# Nanobody design review: a BON domain-containing protein

An arginine on a loop near the end of the target chain is the most distinctive residue of this site, meeting both aromatic and acidic side chains of the starting nanobody. The target is a BON domain-containing protein, possibly a single domain of it.

Target sequence: MVFKAATFHGTELYLESEQARRSALESAVANALAVAGGIDASDVTVTAAGQEIRLDGSVATLQEVRRATAVAESIRGVRLVRNRIVVG

Starting nanobody (VHH): QVQLVESGGGLVQAEGSLRLSCLVSGDVFSINPIGWYRQAPGKQREFVARIYPGGDTEYADSVRGRFTISKDNSKKTLYLQMGSLQPEDTAVYYCRLFGRGEYWGQGTQVTVSS

In silico complex, binder last:
Amino acid sequence: MVFKAATFHGTELYLESEQARRSALESAVANALAVAGGIDASDVTVTAAGQEIRLDGSVATLQEVRRATAVAESIRGVRLVRNRIVVG
Amino acid sequence: QVQLVESGGGLVQAEGSLRLSCLVSGDVFSINPIGWYRQAPGKQREFVARIYPGGDTEYADSVRGRFTISKDNSKKTLYLQMGSLQPEDTAVYYCRLFGRGEYWGQGTQVTVSS
Repeated sequence: MVFKAATFHGTELYLESEQARRSALESAVANALAVAGGIDASDVTVTAAGQEIRLDGSVATLQEVRRATAVAESIRGVRLVRNRIVVG
Repeated sequence: QVQLVESGGGLVQAEGSLRLSCLVSGDVFSINPIGWYRQAPGKQREFVARIYPGGDTEYADSVRGRFTISKDNSKKTLYLQMGSLQPEDTAVYYCRLFGRGEYWGQGTQVTVSS
């Protein structure tokens, strides 16, 4: 009787599930930024690593930099926001 | 016009600490990333640390865990707290404002004796 190494298939499915979860979190944050009042996020990019969100790009004002963090932090599943947005 | 003035350098024993300061004149301090570079004799200038308007920080691997970057927007001052200093940290340290132009300070010498 040969035991199939479910670890290989389990690892592959885990990685795909993790990518899907990451992509969903990125999309949720990006959509929230796109519809939020008080910020033009058209030049903001969102990257997830686990439950950590990194924000890059630019906005017009420092108030919008702060707004972006608040919006991202409000999304279920986000544990940490690393805000690297610049003004300009 | 923008001027950056570093201070706080000096001679320190290995395992010692120093805090560098960079005073920025002008209204652009809060809205740009700002950071530290260093240049040892005979080497290229290298990145040390940077802080973003939103508060996130970034460190070179060689200083992570030993150096802490911070800023005080009200004083328009950037800081670098350097701990566990080693002779290889000996360099001229430069403050840099990241923006449309290249704004550098004059540098402050840090010398770590063994």

All structures and binding effects here are model predictions, and experiments might show something different. Numbering runs sequentially along each chain, without an antibody scheme. The binder residues discussed are all numbered below 60, and the target residues above it.

That arginine is the target's Arg84. In the binder's CDR2, Tyr52 lies against it, Glu58 forms a salt bridge with it, and Asp56 pairs with both it and Arg82 on the adjoining strand. Thr57 adds a backbone hydrogen bond to Arg82. In CDR1, Pro33 and Ile31 rest on the target's Val86 and Val87, respectively.

Each mutant is compared with the parent sequence, meaning the best design so far, and only a mutant that ranks better replaces it.

## 1. I31N/Y52F

I31N/Y52F ranks worse than the starting design. Asparagine puts a polar amide where Ile31 covers the target's Val87, and phenylalanine removes the hydroxyl from the ring against Arg84. The mutant has no reliable pose, so the cost cannot be traced to either contact.

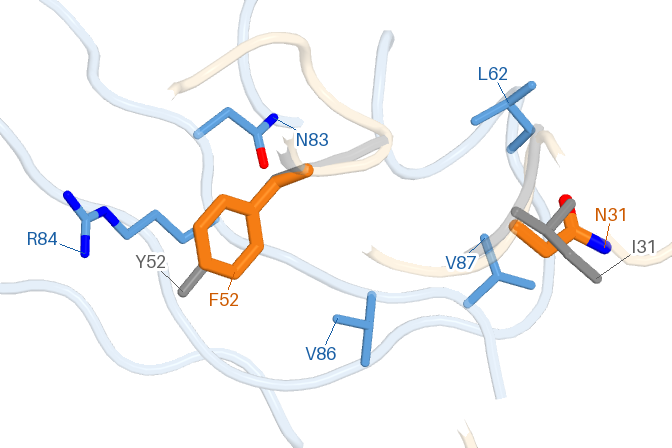
I31N/Y52F near the target's Arg84, Val86 and Val87, with old side chains in gray, new ones in orange and target residues in blue. Each close-up shows one of several predicted models, with close polar atoms joined by dashes; the description keeps to bonds found in a majority of the models.

## 2. D56E

With D56E, predicted affinity decreases sharply. The binder's Asp56 forms salt bridges with the target's Arg82 and Arg84, and glutamate keeps the charge while adding a methylene. Its placement is uncertain, but the result suggests that the reach of the carboxylate matters and charge alone is insufficient.

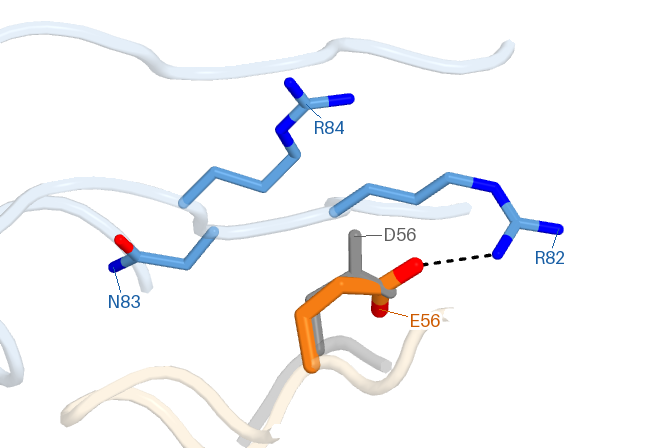
D56E beside the target's Arg82, Asn83 and Arg84.

## 3. Y52I

Y52I is computed to be strongly unfavorable. The parent's tyrosine lies against the target's Arg84, while the isoleucine mutant yields no dependable complex. A flat aromatic ring suits the planar, cationic end of arginine, and a short, branched aliphatic group is probably a poor substitute.

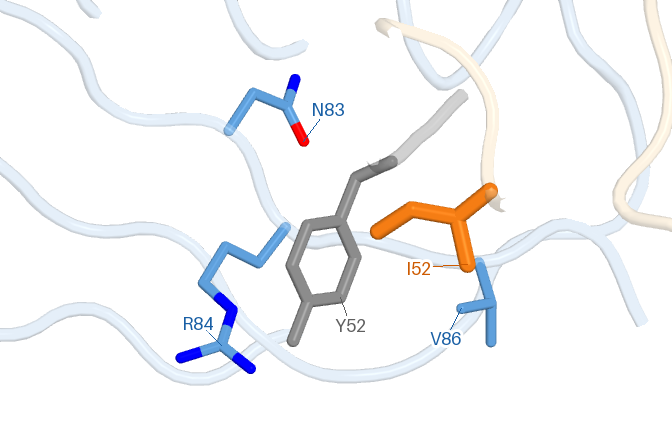
Y52I with the target's Asn83, Arg84 and Val86.

## 4. S30F/I31F

S30F/I31F outperforms the parent sequence in silico, and both CDR1 mutations carry forward. Phe30 only grazes the target's Leu62, as serine does. Phe31 keeps the packing on Val87 and adds a hydrogen bond between their backbones, while the binder's Pro53 settles onto Val86. The contacts point to position 31 seating the loop better, although neither mutation is tested alone.

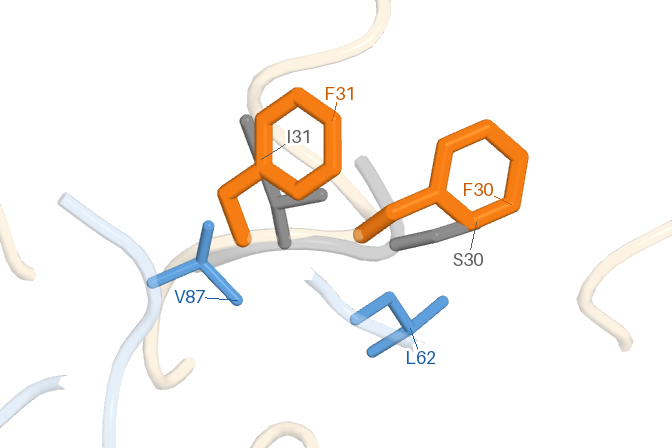
S30F/I31F beside the target's Leu62 and Val87.

## 5. Y52F/D56E

Y52F/D56E brings a large predicted loss against the new parent. Phe52 still rests on the target's Arg84, but Glu56 engages only Arg82, giving up the packing and salt bridge that aspartate makes with Arg84. Together with the result for D56E alone, this suggests that the longer acid fits the arginine pair poorly.

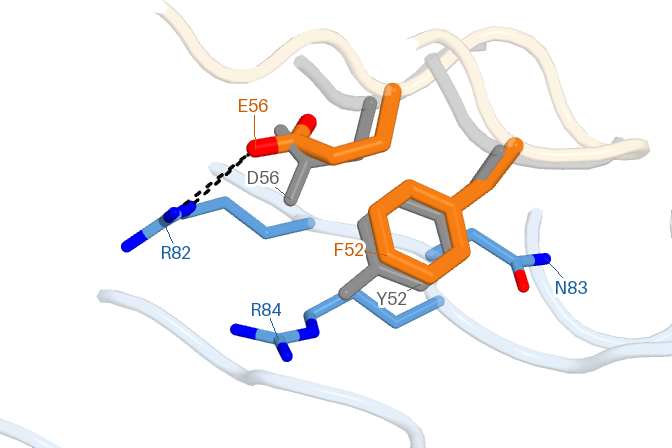
Y52F/D56E with the target's Arg82, Asn83 and Arg84.

## 6. P53G/D56T

P53G/D56T ranks far worse. Glycine removes the proline ring that sits on the target's Val86 and probably loosens CDR2, while threonine cannot form the salt bridges of Asp56. Either change could be responsible, and there is no trustworthy pose to help separate them.

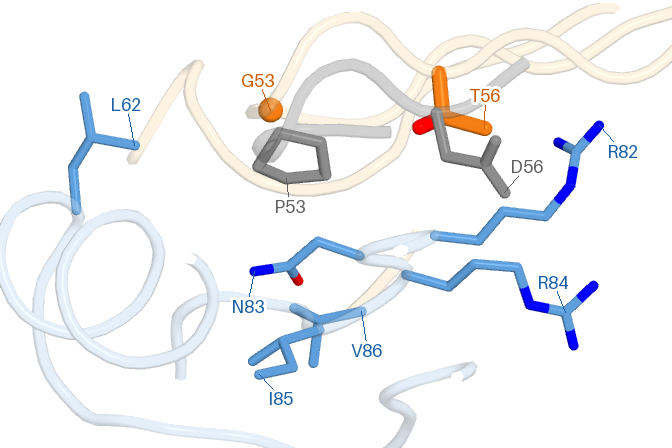
P53G/D56T near the target's Arg82, Arg84 and Val86.

## 7. F31W/E58F

F31W/E58F underperforms in silico by a wide margin. Tryptophan enlarges the ring on the target's Val87, and phenylalanine replaces the acid at binder position 58 that pairs with Arg84. Added bulk at either position may be hard to accommodate, but the new contacts cannot be assigned with confidence.

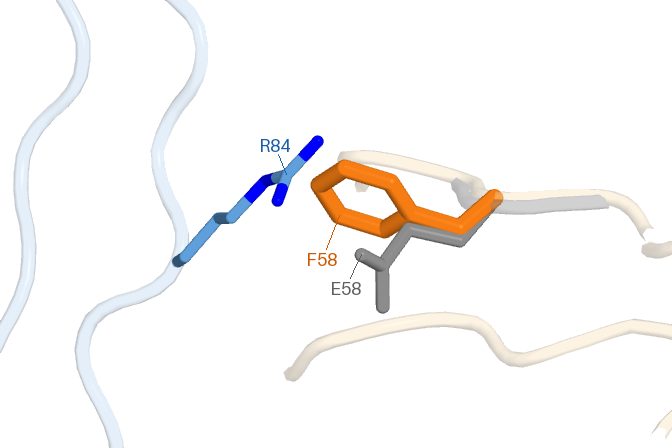
E58F beside the target's Arg84, with the mutant laid onto the earlier design's pose.

## 8. Y52H/D56L

Predicted affinity decreases steeply with Y52H/D56L. Histidine offers the target's Arg84 a smaller, more polar ring than tyrosine. Leucine roughly keeps the branched shape of aspartate but has no charge for either arginine. Both changes plausibly weaken CDR2's modelled hold, though the binding mode is unresolved.

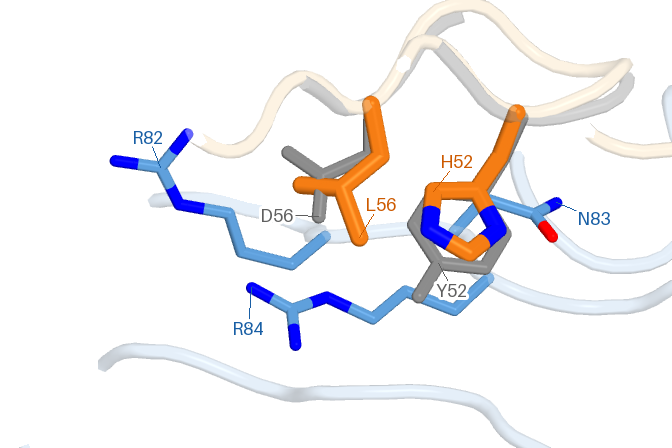
Y52H/D56L overlaid on the earlier design's pose, near the target's Arg82 and Arg84.

## 9. F30L/P53V

F30L/P53V is computed to be highly unfavorable, with no credible pose. In the parent, Phe30 just brushes the target's Leu62, whereas Pro53 packs against Val86. Both replacements remain hydrophobic, so losing proline's backbone constraint is a reasonable explanation, although F30L may contribute.

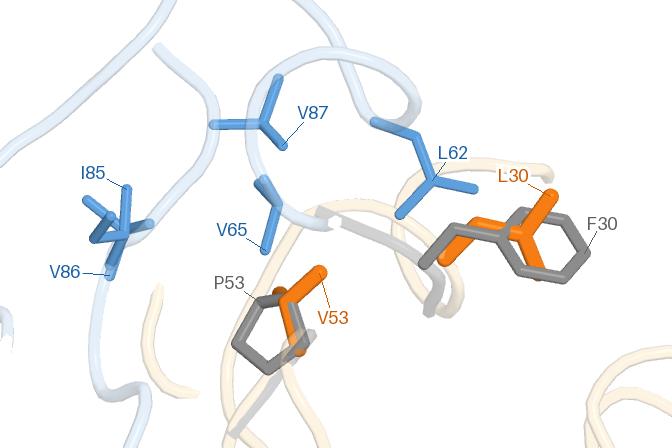
F30L/P53V among the target's Leu62, Val65, Val86 and Val87.

## 10. P33M/P53S

P33M/P53S gives a large predicted loss. Both binder prolines contact the target's Val86, one from CDR1 and the other from CDR2. A long, flexible methionine and a polar serine may spoil that compact nonpolar fit, but neither can be placed reliably.

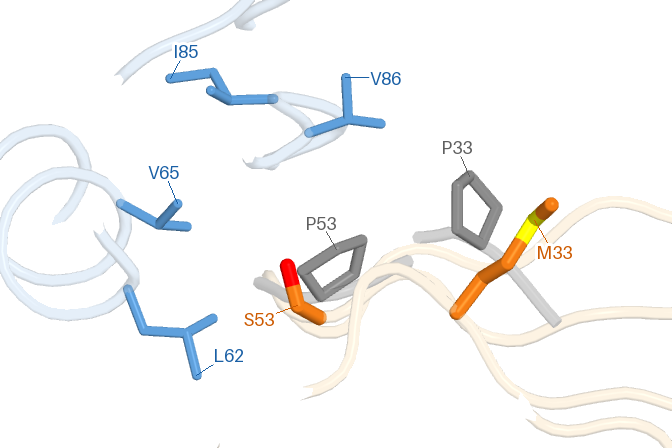
P33M/P53S with the target's Leu62, Val65, Ile85 and Val86.

## 11. P33A/E58Q

With P33A/E58Q, predicted affinity increases, and both mutations join the parent sequence. Ala33 retains only a light touch on the target's Val86, but the neighboring Asn32 now packs there. Gln58 stays against Arg84 without glutamate's salt bridge, so that bridge is dispensable in this setting. Alanine may let CDR1 settle differently around Val86, though the gain belongs to the pair.

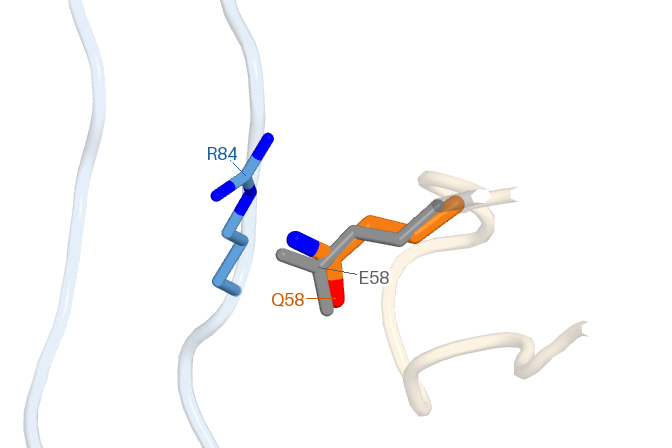
E58Q beside the target's Arg84.

## 12. Y52D/D56N

Y52D/D56N ranks far worse than the updated parent and gives no dependable pose. It removes the ring on the target's Arg84 and effectively moves the negative charge from binder position 56 to 52. An acid placed elsewhere near the arginines apparently cannot replace the original arrangement.

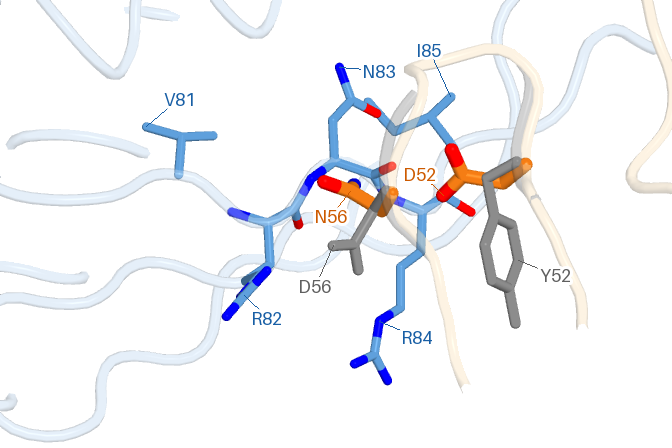
Y52D/D56N laid onto the earlier design's pose, with the target's Arg82, Asn83 and Arg84.

## 13. G54H

G54H underperforms heavily in silico. The binder's Gly54 makes glancing contact with the target's Val65 on a helix and Asn83 on a strand. Histidine may be too large for that space, or CDR2 may need a backbone shape that favors glycine. The modelled complex is too uncertain to decide.

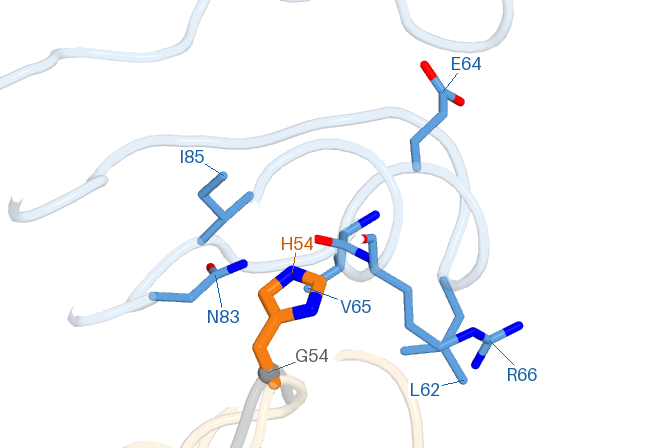
G54H overlaid on the earlier design's pose, near the target's Leu62, Val65 and Asn83.

## 14. Y52W

Y52W is computed to be favorable and enters the parent sequence. Tryptophan lies on the target's Arg84 as tyrosine does, while Pro53 eases away from Val86 and Gln58 no longer packs against Arg84. The broader, electron-rich indole may make a better cation–π partner, enough to outweigh those losses. That reading also fits the poor result with isoleucine.

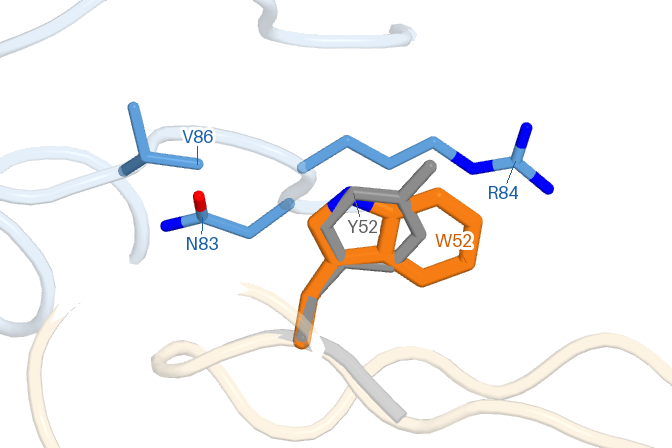
Y52W with the target's Asn83, Arg84 and Val86.

## 15. N32V/D56Y

N32V/D56Y produces a large predicted loss. Valine changes the shape and polarity of the CDR1 residue on the target's Val86, and tyrosine puts a bulky neutral ring in place of the acid serving Arg82 and Arg84. Lost salt bridges are a likely cause, but the pose is unreliable and N32V is not tested alone.

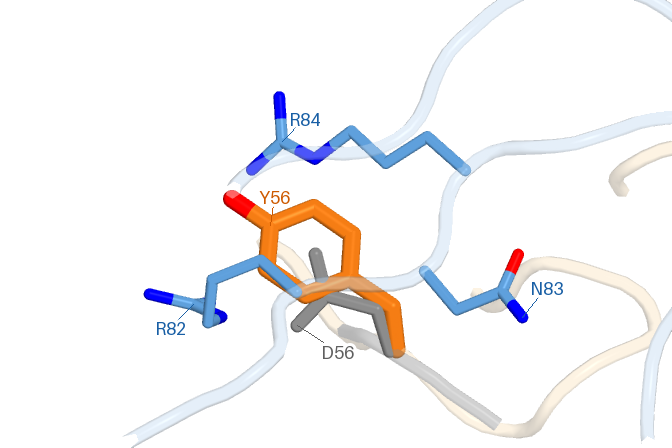
D56Y laid onto the earlier design's pose, beside the target's Arg82 and Arg84.

## 16. F30W/T57L

F30W/T57L ranks worse. Trp30 makes fuller contact with the target's Leu62, which Phe30 only skims along with Val87. Leu57, however, loses threonine's backbone hydrogen bond to Arg82 and scarcely reaches that residue. The extra nonpolar packing may fail to repay the lost bond, or may itself be unhelpful.

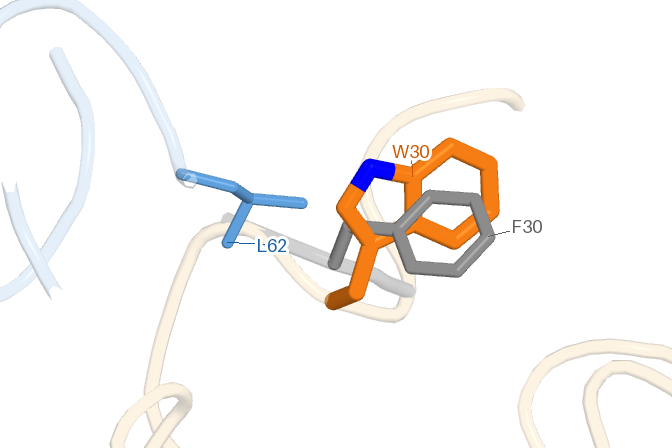
F30W beside the target's Leu62.

## 17. P53D

Predicted affinity decreases greatly with P53D. The parent's Pro53 lightly contacts the target's Leu62, Val65, Ile85 and Val86, all nonpolar. Aspartate has no well-defined placement, but it would probably bring a charge into hydrophobic surroundings while also releasing proline's constraint on the loop.

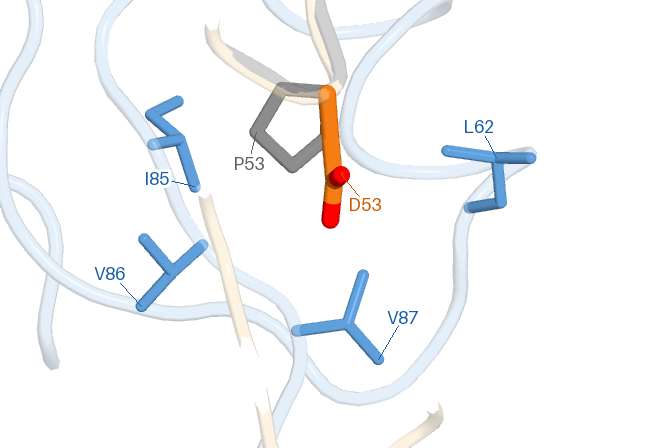
P53D among the target's Leu62, Ile85, Val86 and Val87.

## The resulting design

The best design overall is mutant 14, which carries S30F/I31F/P33A/Y52W/E58Q. It ranks far better than the starting nanobody, and its interface is predicted with confidence.

Final sequence: QVQLVESGGGLVQAEGSLRLSCLVSGDVFFFNAIGWYRQAPGKQREFVARIWPGGDTQYADSVRGRFTISKDNSKKTLYLQMGSLQPEDTAVYYCRLFGRGEYWGQGTQVTVSS

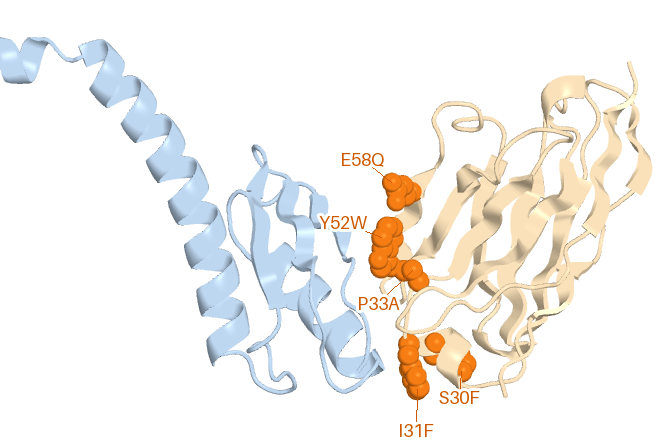
The whole final complex, with the target in pale blue, the binder in pale orange and side chains that differ from the start as orange spheres.

## What this target wants from a binder

The predictions favor a CDR2 built around the target's Arg82 and Arg84. Position 56 needs a short acid: aspartate reaches both arginines, and every mutant that replaces it ranks far worse, even with glutamate. Position 52 favors a broad aromatic face on Arg84, with tryptophan ahead of tyrosine. Thr57 contributes a backbone hydrogen bond to Arg82, while position 58 can do without its charge, at least as glutamine alongside Ala33.

In CDR1, the predictions favor close packing along the target's Val86 and Val87. Phe31 covers Val87 and bonds to its backbone, and Asn32 rests on Val86 next to a small Ala33. Phe30 remains peripheral. These preferences come from paired mutations, so they are less firmly assigned.

The clearest changes to avoid, each computed to be strongly unfavorable alone, are a longer acid at 56, a branched aliphatic residue at 52, an acid at 53 and a bulky residue such as histidine at 54. Every mutant lacking Pro53 or Gly54 ranks far worse, so the predictions favor keeping both between the aromatic ring and the aspartate.